# Substitutions in a nanobody against a phytocyanin domain-containing protein

The target was a phytocyanin domain-containing protein from Oryzinae.

Target sequence: MGVMGWPNYKPFRAGDVLLFKYKAGQHNVVVMRDPVAYSLCRQFPPNATTYSSGDDRVTLAHGMTFFLCNVSDHCTNGMMMVVTAS

Starting nanobody, numbered sequentially along its chain: QVQLQESGGGLVQAGGSLRLSCAASGRTYILATMGWFRQAPGKEREFVATINLVSGYTYYTDSVKGRFTISRDNAKNTVYLQMNSLKPDDTAVYYCAATTYFPLEPPEEDDLDYWGQGTQVTVSS

Computed backbone of the complex, before any changes:
Amino acid sequence: MGVMGWPNYKPFRAGDVLLFKYKAGQHNVVVMRDPVAYSLCRQFPPNATTYSSGDDRVTLAHGMTFFLCNVSDHCTNGMMMVVTAS
Amino acid sequence: QVQLQESGGGLVQAGGSLRLSCAASGRTYILATMGWFRQAPGKEREFVATINLVSGYTYYTDSVKGRFTISRDNAKNTVYLQMNSLKPDDTAVYYCAATTYFPLEPPEEDDLDYWGQGTQVTVSS
């Protein structure tokens, strides 16, 4: 049912590029560093970056980066992800 | 180079269960998403289920929700499809598929970069 024994799916490094693909207009990718906003499915003020092209490339910074889709109820339905890069 | 190898298919009576496995090998660290498609005789290959290998987020086609469960064992680079309450309409060749990006919706066939050879599932009345 869930992930077993996985501290992080794979080792990520700062500078790695994550690719997100979807039909433009149906989703977005909100990228933030704030774990509270992430846990509440909220896009907070100017430190969050929103991508909506349907073919987004996000370069990881060192540390934790939080991703969510804030379209409709997608985030509350679990469309969210956290990545830690060293 | 990523190779996907399915196993666990077979013949089962309606109402029964099967667990499919898909082992990934090669450059598996590039994969972001894995899942299952199926093709019944004379039909187009259709989406069944996917899992985000980082977040564990899953998508299912409507006809299998509540009966099928996709899961992962990332240490083994393996994804599973637990199929319960099987129906004759589930008869198909089941294909494992994978891609290097994160789809934010159930993927179409063309969204997947790597494919296994398929495993036959036959559900008899």

All structures and outcomes here were predicted by computation, and none was measured.

## Trial 1: Y29S and L31I

Together, Y29S and L31I in CDR1 were predicted to improve binding over the starting design. Serine kept the tyrosine's backbone hydrogen bond to target K10 and also settled against that lysine, perhaps because a smaller side chain allowed a closer approach. I31 gave up the leucine's faint contact with K10. Both substitutions were carried forward, and this design became the incumbent.

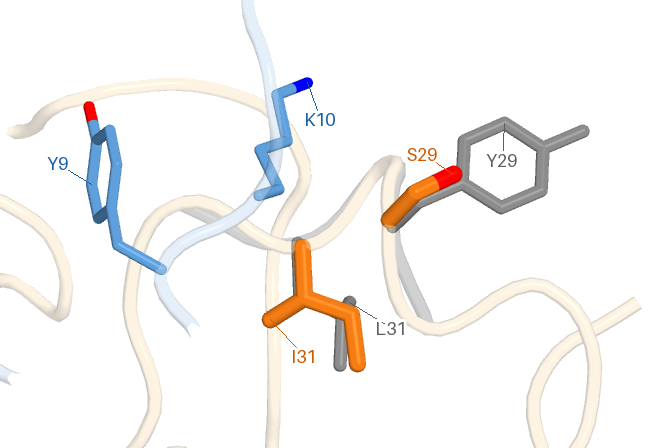
Y29S and L31I beside target Y9 and K10, with old side chains gray, new ones orange and target residues blue. Throughout, dashed lines are the polar contacts of just the one model drawn; a bond that most other predictions lack is treated as absent in the text.

## Trial 2: S55L and E105I

The variant with S55L in CDR2 and E105I in CDR3 scored far below the incumbent, with no reliable binding arrangement. S55 had rested against target M81, while E105 had lain along target Y22 and K23, hydrogen bonding to the K23 backbone. Isoleucine cannot make that side-chain bond, and leucine may have crowded M81.

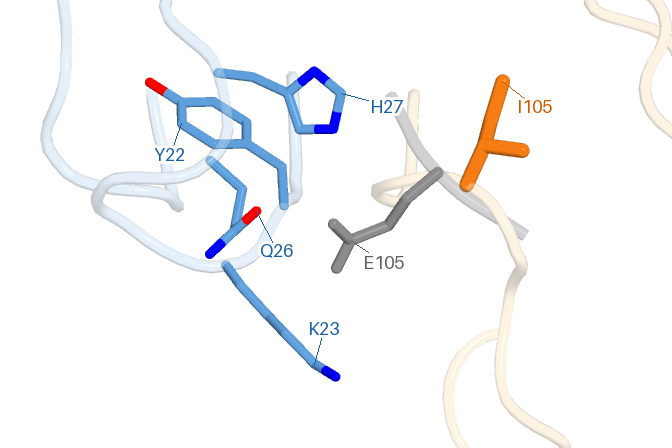
E105I laid onto the earlier design's pose, near target Y22, K23, Q26 and H27.

## Trial 3: S29I and Y59H

S29I in CDR1 with Y59H in CDR2 was expected to reduce affinity. I29 still touched target K10 but lost the backbone hydrogen bond, and H59 lost the tyrosine's contact with target M79. The nanobody shifted, bringing its I30 against target F12 and its M34 against target W6, apparently without making up the loss.

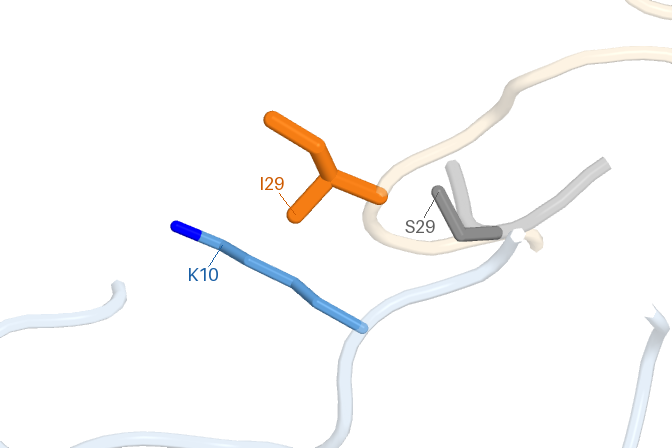
S29I next to target K10.

## Trial 4: L53G and G56F

Combining L53G and G56F in CDR2 was predicted to impair binding severely. L53 had only grazed target Y9, and neither G56 nor the new residues held a stable contact, so the contacts explain little. Moving a glycine may have altered the loop's shape, since glycine permits backbone angles that other residues resist.

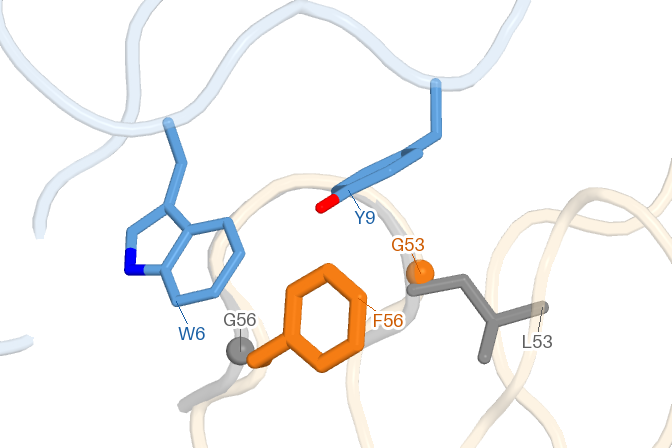
G56F and L53G with target W6 and Y9.

## Trial 5: Y57G and T58A

Y57G and T58A, both in CDR2, came out behind in the prediction. The Y57 ring had covered target G78 and M79, a surface glycine left bare. Position 58 made no lasting contact before or after, making the missing ring the likelier cause.

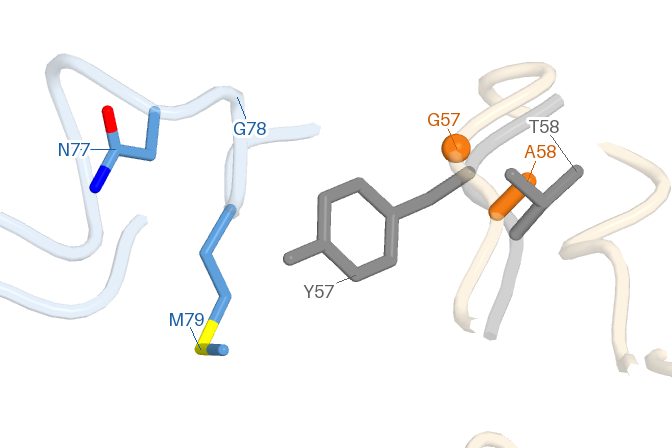
Y57G and T58A near target N77, G78 and M79.

## Trial 6: Y57R and T58A

Y57R, again paired with T58A, also scored below the incumbent. Arginine retained contact with target G78 and M79 and added hydrogen bonds to the backbone of target N77 and G78. However, binder Y59 lost touch with M79, and binder E105 no longer packed against target K23. A flat ring may suit this patch better than a flexible, charged chain, although T58A could have contributed in both trials.

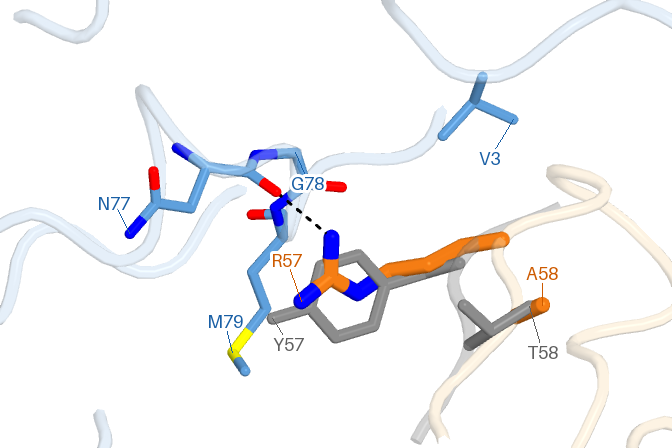
Y57R and T58A with target V3, N77, G78 and M79.

## Trial 7: I30S and T100S

I30S in CDR1 and T100S in CDR3 left predicted binding essentially unchanged. A marginal contact between position 30 and target K10 disappeared, and an equally faint one appeared between S100 and target L19. Both positions seemed peripheral, and the incumbent stayed.

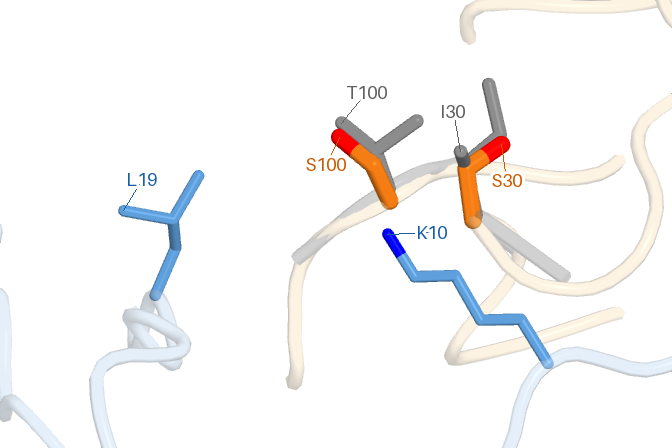
I30S and T100S with target K10 and L19.

## Trial 8: V54P and Y57H

The CDR2 substitutions V54P and Y57H were expected to reduce affinity sharply, and the complex could not be modelled with confidence. V54 had sat against the hydrophobic target residues F12 and M81, with Y57 on target G78 and M79. Proline may have distorted the loop, while histidine offered a smaller, more polar ring.

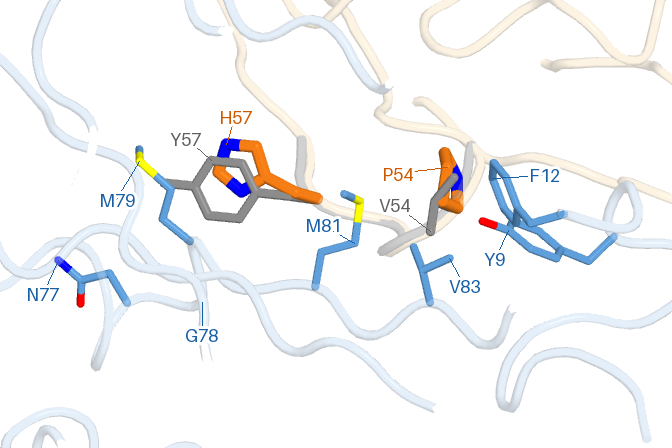
V54P and Y57H laid onto the earlier design's pose, near target F12, G78, M79 and M81.

## Trial 9: S55V and L104A

With S55V in CDR2 and L104A in CDR3, the design came out far behind, and its predicted placement was uncertain. L104 had nestled against target Y22 and H27 while its backbone hydrogen bonded to target K21 and H27. Alanine removed most of that side chain. Alternatively, valine may have fitted poorly beside target M81, as both variants that enlarged S55 lacked a dependable pose.

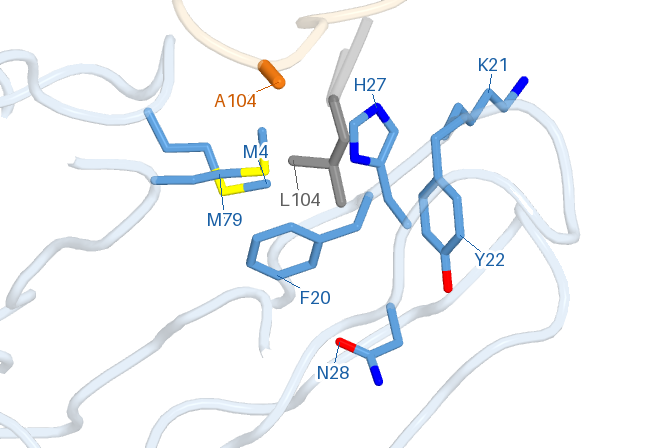
L104A among target F20, K21, Y22, H27 and M79.

## Trial 10: G56N, Y101K and F102R

G56N in CDR2, with Y101K and F102R in CDR3, scored far below the incumbent and gave no convincing complex. G56 had made no stable contact, but Y101 had leaned on target L19 and K21. F102 had engaged target L18, F20 and M81, pairing its backbone with L19 and K21 like an added strand. Positive charges probably suited neither this hydrophobic patch nor the nearby lysine.

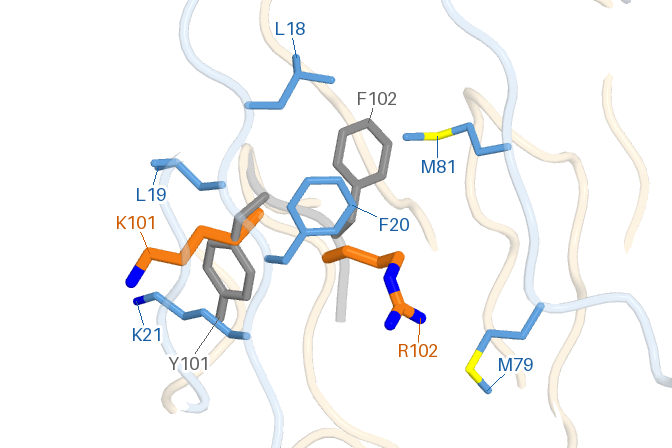
F102R and Y101K laid onto the earlier design's pose, along target L18, L19, F20, K21 and M81.

## Trial 11: Y57A and L104F

Y57A in CDR2 plus L104F in CDR3 was predicted to impair binding greatly. A57 lost target G78 and M79. F104 reached target F20, V29, C69 and M79 as well as Y22 and H27, but lacked the leucine's backbone hydrogen bonds. Binder Y59 and E105 also lost packing, while binder I31 gained a backbone hydrogen bond to target K10. Either substitution could have driven the decline.

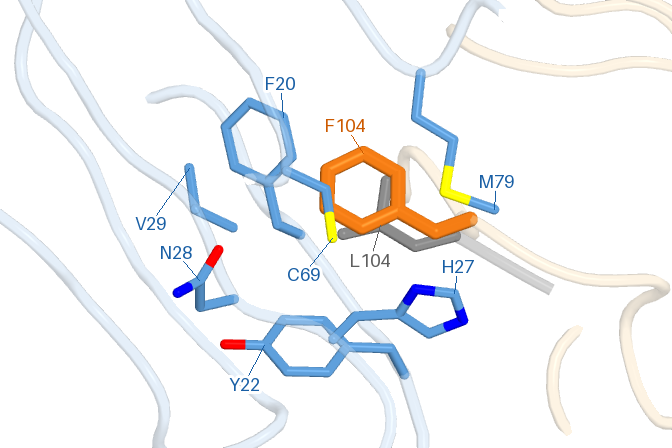
L104F among target F20, Y22, H27, V29, C69 and M79.

## Trial 12: I30W and L53F

Introducing I30W in CDR1 and L53F in CDR2 was expected to reduce affinity. W30 made fuller contact with target K10, and F53, like the leucine, merely brushed target Y9. These contacts do not account for the decline.

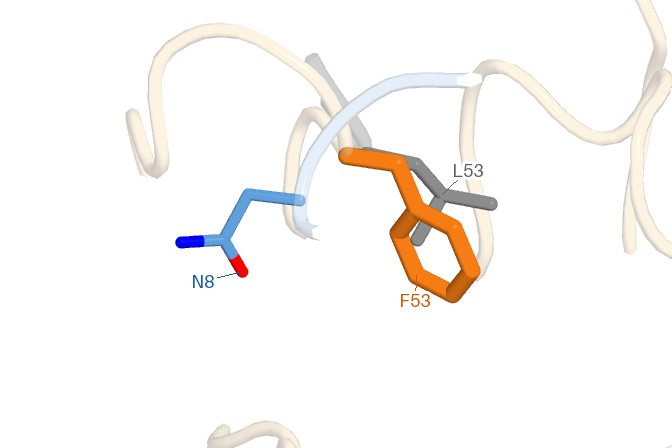
L53F near target N8.

## Trial 13: N52S and F102L

N52S in CDR2 and F102L in CDR3 came out behind in the prediction. L102 preserved the backbone pairing and the contacts with target L18 and F20, but no longer reached target M81. S52 lost the asparagine's light touch on M81, and binder Y57 and Y59 parted from target M79. Thinner coverage of these methionines was a plausible cause.

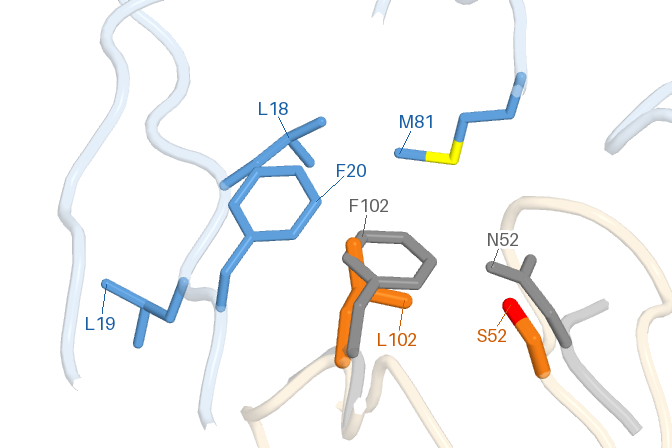
F102L and N52S with target L18, L19, F20 and M81.

## Trial 14: L104F, E105D and P106E

The CDR3 substitutions L104F, E105D and P106E were expected to enhance affinity. F104 again traded backbone hydrogen bonds for broad contact with target F20, Y22, H27, V29, C69 and M79. The shorter D105 left target Y22 and K23 to lie against H27 and hydrogen bond with it. Position 106 stayed clear of the target, and binder Y59 lost target M79.

Phenylalanine was thus tolerable here, suggesting that trial 11 suffered from Y57A or from different neighbors in CDR3. All three substitutions entered the new incumbent.

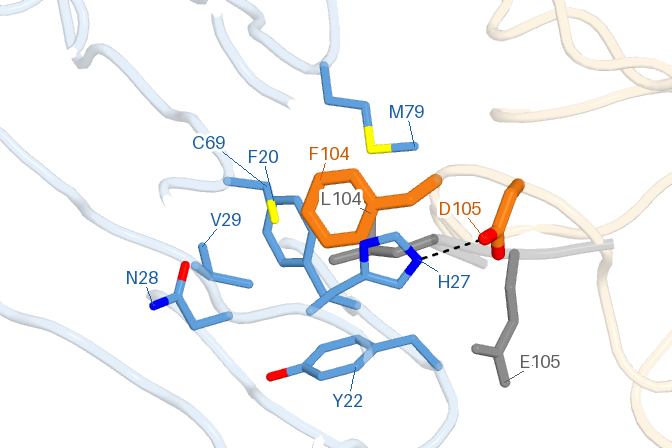
L104F and E105D with target F20, Y22, H27, V29, C69 and M79.

## Trial 15: P103I and F104L

P103I, together with the reversion F104L in CDR3, scored above the incumbent. Where proline had only skimmed target K21 and Y22, isoleucine lay against K21. L104 touched less of the target, keeping Y22 and H27, but restored the backbone hydrogen bond to K21. Binder Y101 gained target F20, and binder D105 exchanged its hydrogen bond to H27 for one to the target K23 backbone, also meeting Y22.

Removing proline's constraint may have helped the loop align with the target strand, though neither substitution was tried alone. Both were kept in the new incumbent.

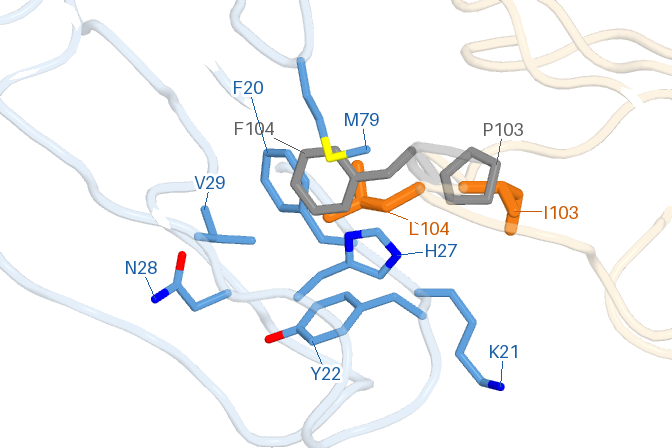
F104L and P103I with target F20, K21, Y22 and H27.

## Trial 16: T28S, Y101H and I103Y

T28S in CDR1, with Y101H and I103Y in CDR3, scored about level with the incumbent. H101 retained target L19 and K21 but lost F20, and Y103 rested on K21 as isoleucine had. Position 28 swapped faint contacts with target W6 and N8 for one with K10. The pose shifted, bringing binder I30 against target F12. These substitutions were not kept.

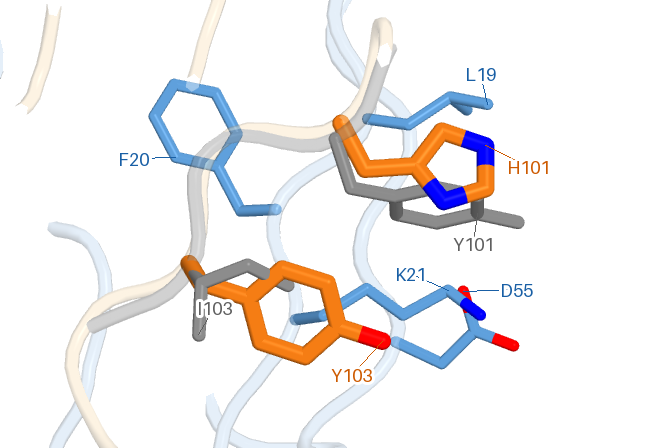
Y101H and I103Y with target L19, F20, K21 and D55.

## What this target wants from a binder

The best design came from trial 15 and scored far above the start, with a confidently predicted interface. It carried Y29S, L31I, P103I, E105D and P106E.

Final sequence: QVQLQESGGGLVQAGGSLRLSCAASGRTSIIATMGWFRQAPGKEREFVATINLVSGYTYYTDSVKGRFTISRDNAKNTVYLQMNSLKPDDTAVYYCAATTYFILDEPEEDDLDYWGQGTQVTVSS

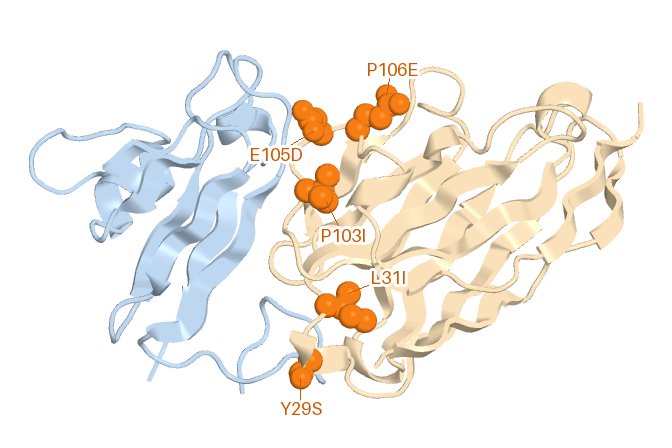
The final complex, with the target pale blue, the binder pale orange and side chains that differ from the start as orange spheres.

The predictions favored a CDR3 whose backbone paired with target L19 and K21 through binder positions 102 and 104. They favored phenylalanine at 102 against target L18, F20 and M81, a sizable hydrophobic residue at 104 against target Y22 and H27, and an acidic residue at 105 near target H27 and K23. Rings at 101 and isoleucine or tyrosine at 103 suited the surface along target K21, which also formed a salt bridge with binder D111 in the final model.

In CDR2, the predictions favored keeping V54, a small S55 and an aromatic Y57 over target F12, M81, G78 and M79. In CDR1, they favored serine at 29 beside target Y9 and K10. Binder M34, L53 and framework residues N74, N77 and V79 surrounded target W6 in the final model.

Substitutions always came in groups, so individual effects remained inferences. With that caveat, the predictions argued against positive charges at 101 and 102, alanine at 104, isoleucine at 105, proline at 54, added bulk at 55, and replacing G56 or Y57.